User: What is the target, and where does the binder sit on it?

Reply: It is a globin domain-containing protein from Planctomycetia, possibly one domain of a longer chain. The binder, a nanobody, starts out on a largely helical surface with both hydrophobic and charged side chains. Every structure and outcome here is a computed prediction, with no assay behind it.

User: These are the sequences, each numbered sequentially rather than by an antibody scheme.

Target: MMNIHQSLQRILEAKDQLASMFYEHFLTQYPEYRPLFDRVDFSRQQVLLTTTLMIVERFDSSPSPAVEQYLQYLGTKHHQLEIPRFAFDQWIEAMLTTMQRFHGDDWSEDLAQQWRAAIENARDRMFQGYEERMTV

Starting nanobody: QVQLQESGGGLVQAGGSLRLSCAASGRTGSIINVAWFRQTPGKEREFVAAINWILGITLYADSVKGRLTISRGNAKNTVSLQMNVLKPDDTAVYYCAAISIEDLDIKDYWGQGTQVTVSS

Predicted starting complex, target first:
Amino acid sequence: MMNIHQSLQRILEAKDQLASMFYEHFLTQYPEYRPLFDRVDFSRQQVLLTTTLMIVERFDSSPSPAVEQYLQYLGTKHHQLEIPRFAFDQWIEAMLTTMQRFHGDDWSEDLAQQWRAAIENARDRMFQGYEERMTV
Amino acid sequence: QVQLQESGGGLVQAGGSLRLSCAASGRTGSIINVAWFRQTPGKEREFVAAINWILGITLYADSVKGRLTISRGNAKNTVSLQMNVLKPDDTAVYYCAAISIEDLDIKDYWGQGTQVTVSS
């Protein structure tokens, strides 16, 4: 049965396929987020997304201060863009749907729960920087 | 593997300046992020500043904003931390850390640290 590390390896071996599938799905479902990408180089955005998934998996398996700082950096950037907290939950569901489509028959409920837990933990770390840094 | 070496620490009077450097060697082409941390005895490491290659932006801790500047150095594979208007509270060991993508995996590396001492 495929685990989160094996899932990530297949995603990375397919280069930007998952990222392309994700943005097509996410922006079709939530067109209100399209303006956030109006001046963005999508090839860079795809690399950012797959790098973020690598950070999420690394944070889940073996965190370190540098990896945690990367997540805090992402959180600060999203806060500067005024992205509401509920958008992260929409992102998580869209990402899990995309991974299910990408993996097909190799997708399982256990793998879905592993990815959900990892992404939610990373999200929570991103959020820890929002309020405290902005009030100091 | 990546090796990091900090330099540029030392003793300086309050209000003075120092420039720290972090030199990377080895498999440096896969580095995506470099950050500076600092640590005083008995405390946890504190984030200072970071520069990210993919996002193309910098981030600073609130305690140093406006006084410290992180940038890519003139030499290839170096990152500089320009430290101005130094205060005794800036006294610490300063560490650089790098995140790299190697063999489809995230690796982090740390330097040995460089001491900065700000006298009043």
């Amino acid at each position: 049965m495929m685990n989160i590390h094996q899932s990530l390896q297949r995603i990375l071996e397919a280069k930007d396929q998952l990222a392309s599938m994700f943005y097509e799905h996410f922006l079709t479902q939530y067109p209100e987020y399209r303006p956030l990408f109006d001046r963005v180089d999508f090839s860079r955005q795809q690399v950012l997304l797959t790098t973020t998934l690598m950070i999420v998996e690394r944070f889940d398996s073996s965190p370190s201060p540098a990896v945690e700082q990367y997540l805090q950096y992402l959180g600060t950037k999203h806060h500067q863009l005024e992205i509401p907290r509920f958008a992260f939950d929409q992102w998580i569901e869209a990402m899990l749907t995309t991974m299910q489509r990408f993996h097909g028959d190799d997708w399982s409920e256990d793998l879905a729960q592993q990815w959900r837990a990892a992404i939610e933990n990373a999200r929570d770390r991103m959020f820890q920087g929002y309020e405290e840094r902005m009030t100091v | 593997q990546v090796q990091l070496q900090e330099s540029g620490g030392g003793l300086v009077q309050a209000g003075g300046s120092l420039r720290l450097s972090c030199a990377a060697s080895g498999r440096t082409g896969s580095i995506i992020n470099v950050a500076w941390f600092r640590q005083t005895p008995g405390k946890e490491r504190e984030f200072v500043a970071a520069i990210n290659w993919i996002l193309g932006i910098t981030l600073y801790a609130d305690s140093v904003k406006g006084r410290l500047t992180i940038s890519r150095g003139n030499a290839k594979n170096t990152v500089s931390l320009q430290m101005n208007v130094l205060k005794p509270d800036d006294t610490a060991v300063y560490y650089c850390a790098a995140i790299s993508i190697e063999d489809l995996d995230i690796k982090d590396y740390w330097g040995q640290g460089t001491q900065v001492t700000v006298s009043s």

Each variant changes the best nanobody so far, the parent. Should I worry that Leu55Met/Ile99Thr/Ile101Pro/Ile106Thr might wreck binding?

Reply: Yes, binding is predicted to worsen greatly. In the parent, Leu55 rests on target Leu48 and Tyr73, Ile99 on Ala66 and Tyr70, Ile101 on Met54, and Ile106 on Met54, Ile55 and Arg58. The variant has no reliable pose. Replacing three CDR3 isoleucines plausibly costs hydrophobic contact, but no single change can be blamed.

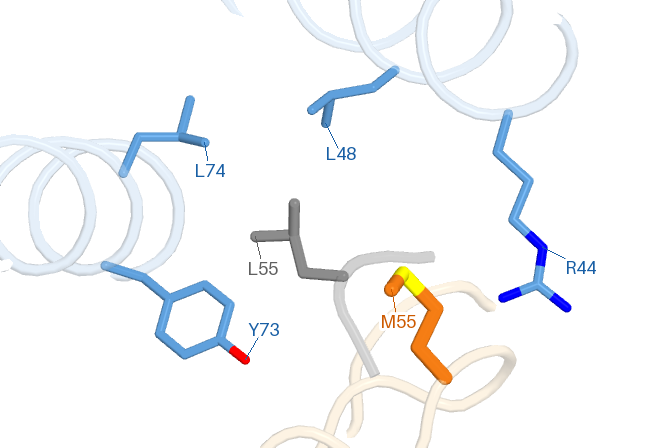
Leu55Met on the parent's pose near target Leu48 and Tyr73, with the old side chain gray, the new one orange and target residues blue. Each close-up shows one of several predicted models, with close polar atoms joined by dashes; the description keeps to bonds found in a majority of the models.

User: Does Asn52Ala/Leu59Asp/Ala97Met/Asp108Pro push affinity up or down?

Reply: Far down, by prediction, and the pose becomes uncertain. The parent's Asn52 and Leu59 touch target Tyr73, while its Asp108 forms a salt bridge with target Arg58 and a hydrogen bond to Ser64. Proline's side chain can make neither, and aspartate seems ill suited to covering an aromatic ring.

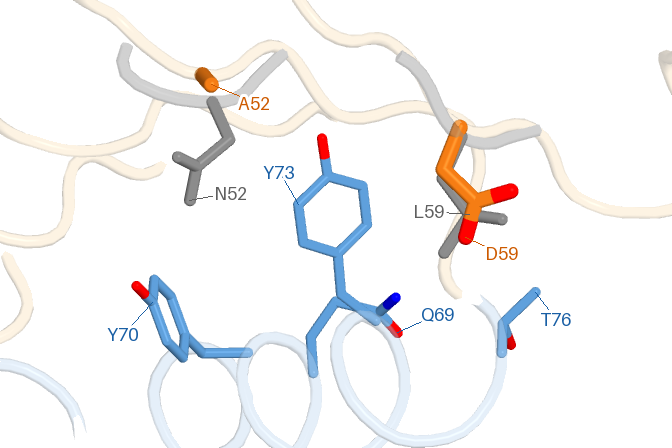
Leu59Asp and Asn52Ala on the parent's pose, near target Tyr70, Tyr73 and Thr76.

User: Rate Asn33Gln/Thr58His as positive, negative or null for affinity.

Reply: Positive, most likely, and this becomes the parent. Binder Asn33 touches only target Tyr70. The longer glutamine also reaches Tyr73 and hydrogen-bonds to the backbone of Ala66. Binder Ile32 and Ala50 gain contacts with those tyrosines, while His58 only grazes the target. Glutamine looks the likelier contributor, though it is not tested alone.

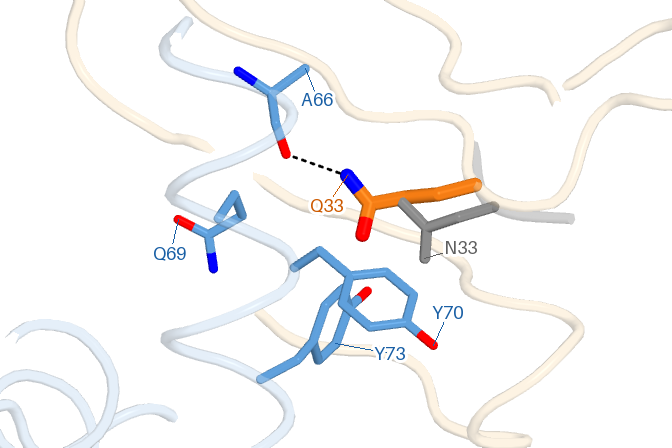
Asn33Gln with target Ala66, Gln69, Tyr70 and Tyr73.

User: Would you expect Ile32Val/Gln33Leu/Ile106Leu/Asp108Asn to help the binder engage the target?

Reply: No, it should hinder engagement severely, and no dependable pose emerges. Leucine cannot make Gln33's hydrogen bond to target Ala66, and asparagine lacks the charge that pairs Asp108 with target Arg58. Either loss could matter.

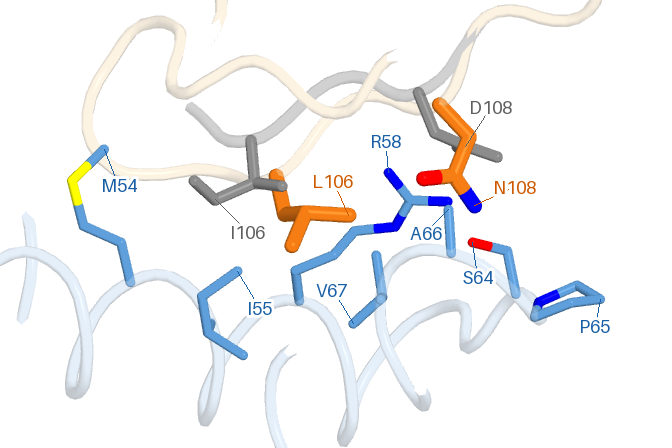
Ile106Leu and Asp108Asn on the parent's pose, near target Met54, Arg58 and Ser64.

User: I only have budget for variants that improve binding. Does Ile106Pro qualify?

Reply: It doesn't; predicted binding falls steeply. Proline keeps isoleucine's contacts with target Met54, Ile55 and Arg58, including the backbone hydrogen bond, so local contacts don't explain the drop. Farther off, binder Gln33 loses target Ala66 and Tyr73. Perhaps the rigid ring alters how the whole nanobody sits.

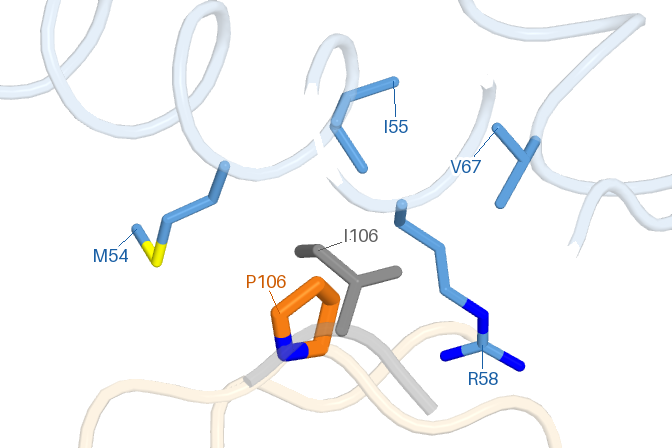
Ile106Pro with target Met54, Ile55 and Arg58.

User: What does Gln33Leu/Asn52Tyr/Ile101Asn/Leu104Ile do to affinity?

Reply: It is predicted to reduce it sharply, leaving no trustworthy pose. The parent's Gln33 and Asn52 both meet target Tyr70 and Tyr73, its Ile101 touches Thr51 and Met54, and its Leu104 touches Leu12. Losing glutamine's hydrogen bond or crowding the tyrosines with another ring could be responsible.

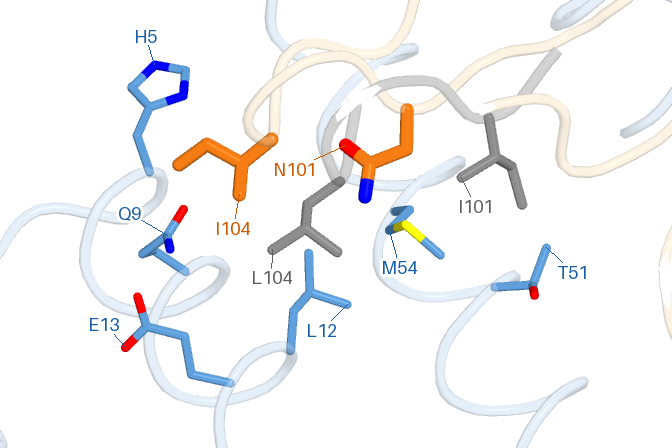
Leu104Ile and Ile101Asn near target Gln9, Leu12, Thr51 and Met54.

User: I'm worried Ile54Asn might wreck binding. Should I be?

Reply: No, it seems to leave predicted binding about the same, so the parent stays. Both residues hydrogen-bond to target Arg44 through their backbone, which probably explains why a polar side chain is tolerated.

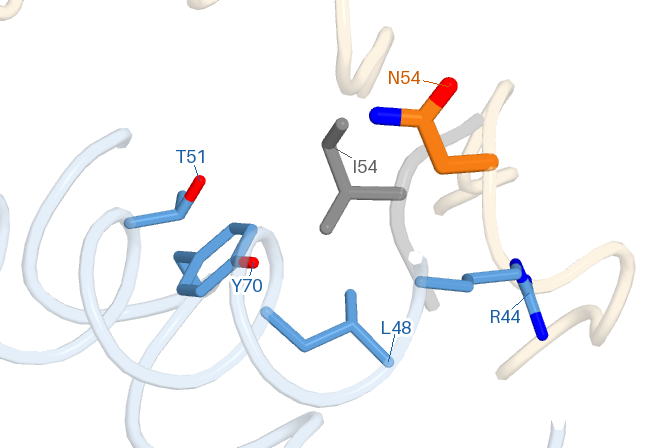
Ile54Asn with target Arg44, Leu48 and Thr51.

User: Which way does Ile54Val/Leu104Val/Ile106Leu/Lys107Arg move affinity?

Reply: Down a long way, the prediction says. Val54 and Leu106 keep the old contacts, and Arg107, like lysine, only brushes target Arg58. Val104 still touches target Leu12 but loses the backbone hydrogen bond to Gln9. Binder Gln33 also lets go of target Ala66 and Tyr70, so modest changes may together disturb the fit.

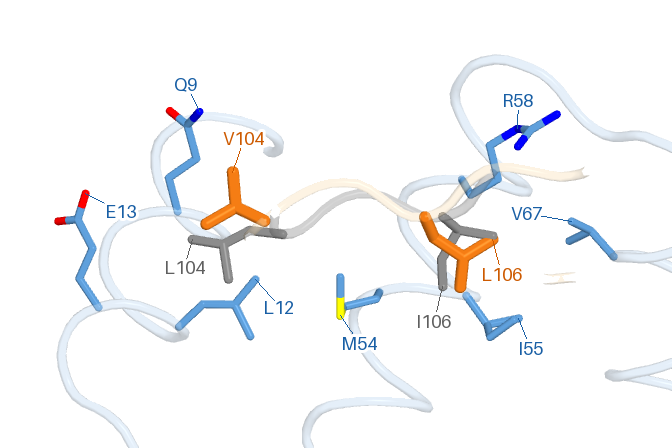
Ile106Leu and Leu104Val with target Gln9, Leu12, Met54 and Arg58.

User: Is Ile51Ser/Leu55Met/Ile57Phe/Ala97Val positive, negative or null?

Reply: Null, most likely, and it is not kept. Ser51 loses a backbone hydrogen bond to target Tyr73. Met55 keeps Tyr73 but trades target Tyr70, Leu74 and Lys77 for Leu48. Phe57 adds target Lys77, Val97 settles against Ala66, and Gln33's hydrogen bond shifts from Ala66 to Gln69. Gains and losses may cancel.

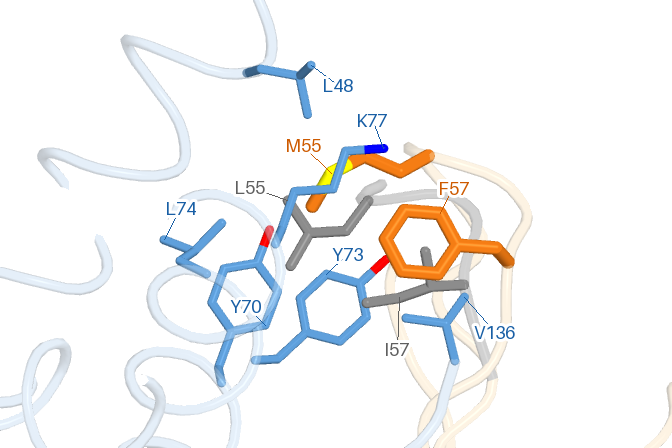
Leu55Met and Ile57Phe with target Leu48, Tyr73, Leu74 and Lys77.

User: Would Asp105Tyr help engagement?

Reply: No, it should hinder it. Binder Asp105 lies near the like-charged target Glu57, and tyrosine removes that pairing while hydrogen-bonding to target His5 and Gln9. Yet binder Gln33 and Ile51 lose contacts with target Tyr73, and Asn52 with Tyr70. The local gain may come at the expense of the central fit.

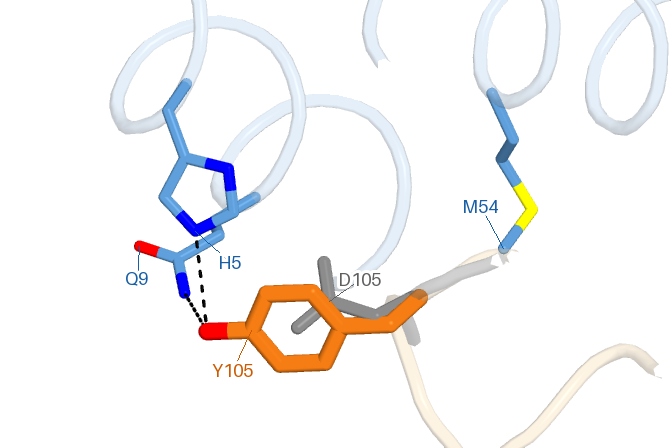
Asp105Tyr with target His5, Gln9 and Met54.

User: Does Ile99Leu qualify for my budget?

Reply: It qualifies; predicted binding goes up, making this the parent. Isoleucine touches target Ala66 and Val67, and leucine keeps both and adds Tyr70. The two are equal in size, so branching farther from the backbone probably suits this hydrophobic patch better.

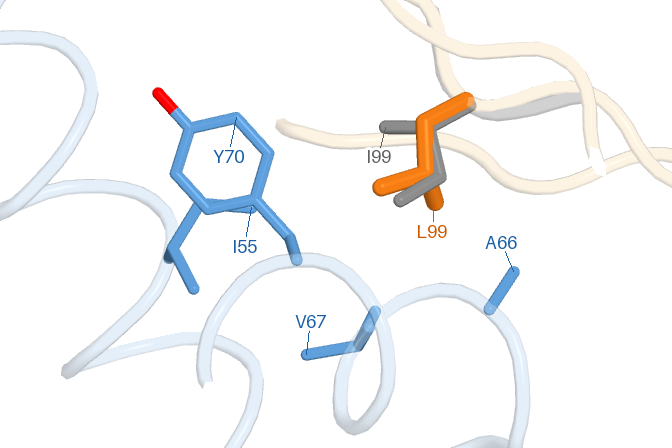
Ile99Leu with target Ala66, Val67 and Tyr70.

User: And what does Ile54Leu do to affinity?

Reply: It leaves predicted affinity essentially alone and is not carried forward. Leucine keeps the backbone hydrogen bond to target Arg44 and the contact with Leu48, and adds Thr51. As with asparagine, the side chain seems to count for little.

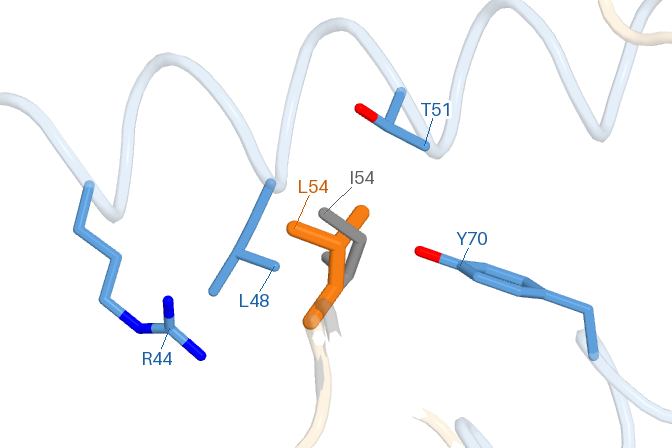
Ile54Leu with target Arg44, Leu48 and Thr51.

User: Should I fear for binding with Ala50Gly/Gly56Ser/His58Thr/Ile101Thr?

Reply: No, it should enhance it, and this becomes the parent. Gly50 gives up alanine's contact with target Tyr73 but keeps the backbone hydrogen bond. Ser56 hydrogen-bonds to target Arg44, which glycine only skims. Position 58 returns to threonine, still peripheral, Thr101 keeps target Met54, and binder Leu59 gains target Val136. The serine bond is a plausible contributor, but is not isolated.

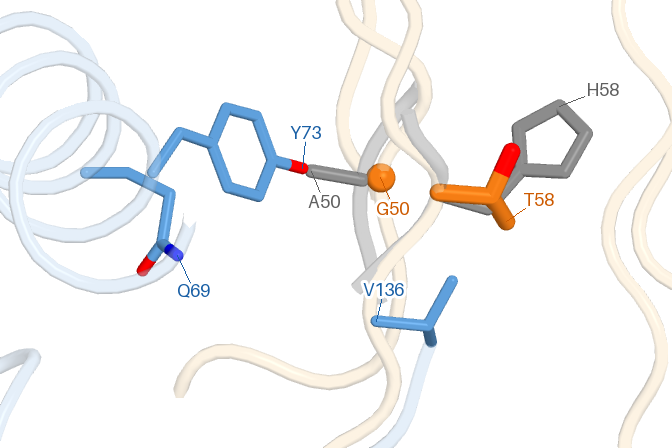
Ala50Gly and His58Thr with target Gln69, Tyr73 and Val136.

User: Does reverting with Thr101Ile send affinity up or down?

Reply: Neither direction, the prediction suggests, so threonine stays. Isoleucine touches target Thr51 as well as Met54, while binder Leu59 loses target Val136. This implies that the previous gain comes mainly from the other changes.

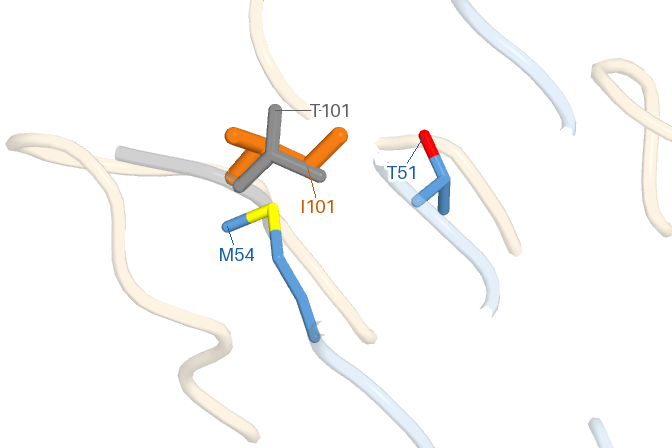
Thr101Ile with target Thr51 and Met54.

User: How would you rate Ala35Gly/Gly50Asp/Leu99Thr/Leu104Gln?

Reply: Strongly negative, most likely, with the nanobody in a different pose. Asp50 leaves target Tyr73 for a salt bridge with Arg44, Thr99 leaves Ala66, Val67 and Tyr70 to bond with that same arginine, and Gln104 moves from Gln9 and Leu12 to Gln80. These polar contacts apparently cannot replace the original packing.

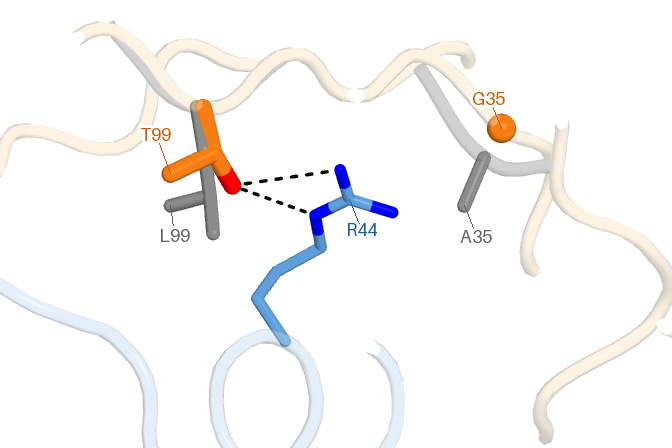
Leu99Thr and Ala35Gly near target Arg44, with the parent laid onto the variant's pose.

User: Would you expect Leu55Lys/Ile106Leu to help engagement?

Reply: No, it should hinder it greatly. Binder Leu55 nestles against target Tyr70, Tyr73 and Leu74, whereas lysine leaves them and lies beside the positively charged Arg44. Binder Gln33 and Gly50 also lose hydrogen bonds. Leu106 keeps isoleucine's contacts, so lysine is the likelier cause.

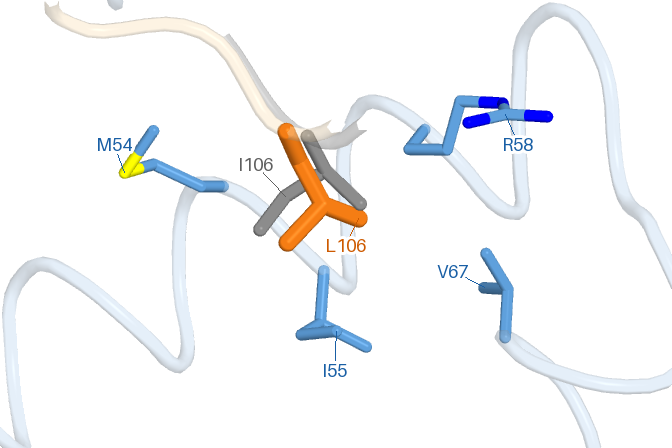
Ile106Leu with target Met54, Ile55 and Arg58.

User: Does Ile54Tyr/Leu99Thr/Leu104Ile/Ile106Phe earn a place in the budget?

Reply: It doesn't; predicted binding drops far, and the pose shifts. Tyr54 moves from target Arg44 and Leu48 to Tyr70, and Thr99 again abandons its hydrophobic patch for Arg44. Ile104 and Phe106 leave their helices for target Leu81, with Phe106 also touching His78. Every variant carrying Thr99 fares badly, though always alongside other changes.

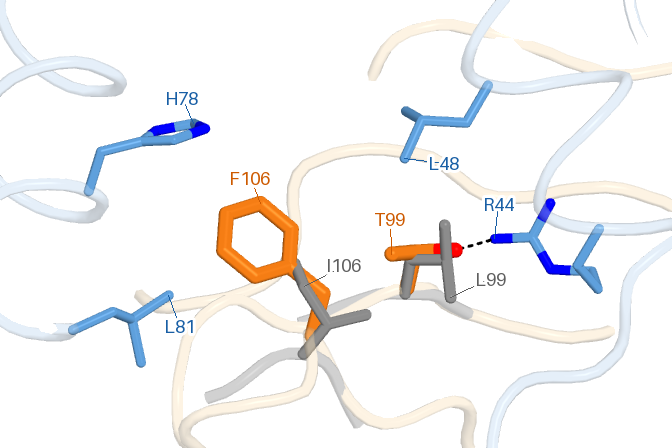
Ile106Phe and Leu99Thr near target Arg44, His78 and Leu81, with the parent laid onto the variant's pose.

User: What does Leu104Asn/Ile106Leu do to affinity?

Reply: It leaves it roughly unchanged in the prediction, so the parent stands. Asn104 still touches target Leu12 but loses the backbone hydrogen bond to Gln9, and some binder contacts with the target's C-terminal tail disappear. Leu106 preserves isoleucine's contacts, suggesting that it does not by itself explain the earlier declines.

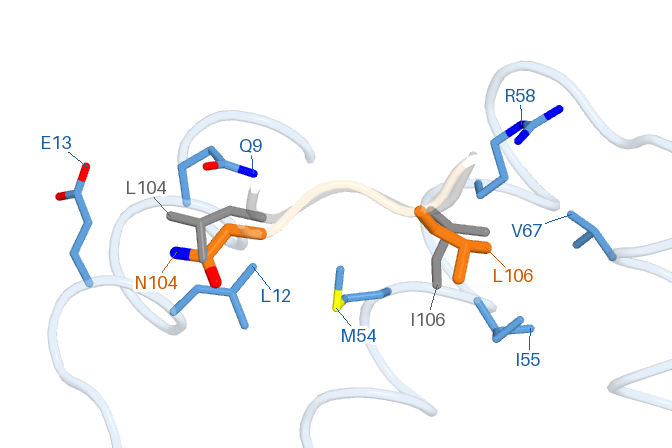
Ile106Leu and Leu104Asn with target Gln9, Leu12, Met54 and Arg58.

User: Which design is best overall?

Reply: The current parent, which carries Asn33Gln/Ala50Gly/Gly56Ser/Ile99Leu/Ile101Thr relative to the start. It is predicted to bind far better, with a confidently modelled interface.

Its sequence is: QVQLQESGGGLVQAGGSLRLSCAASGRTGSIIQVAWFRQTPGKEREFVAGINWILSITLYADSVKGRLTISRGNAKNTVSLQMNVLKPDDTAVYYCAALSTEDLDIKDYWGQGTQVTVSS

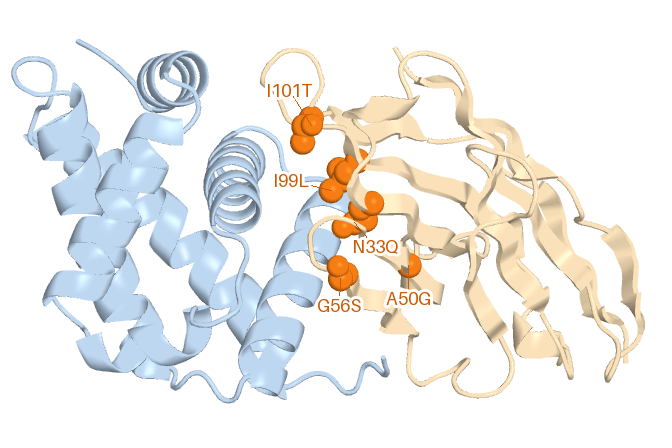
The whole final complex, with the target pale blue, the binder pale orange and side chains that differ from the start as orange spheres.

User: So what does this target want from a binder?

Reply: The predictions favor close coverage of target Tyr70 and Tyr73, using hydrophobic binder residues at 55, 57 and 59, together with Asn52 and a Gln33 that also bonds to target Ala66's backbone. At binder 99, leucine beats isoleucine against target Ala66, Val67 and Tyr70. Binder 106 suits isoleucine or leucine against target Met54, Ile55 and Arg58, with Asp108 pairing with that arginine. The best design also has glycine at 50 and a serine at 56 bonding to target Arg44. Binder positions 54, 101 and 104 accept some polar replacements.

The predictions disfavor proline at binder 106 and tyrosine at 105. Less certainly, because they come with other changes, avoid leucine at 33, threonine at 99, charges at 50, 55 or 59, and losing Asp108. Above all, they favor keeping the fit around the two target tyrosines, which often loosens after a change far away.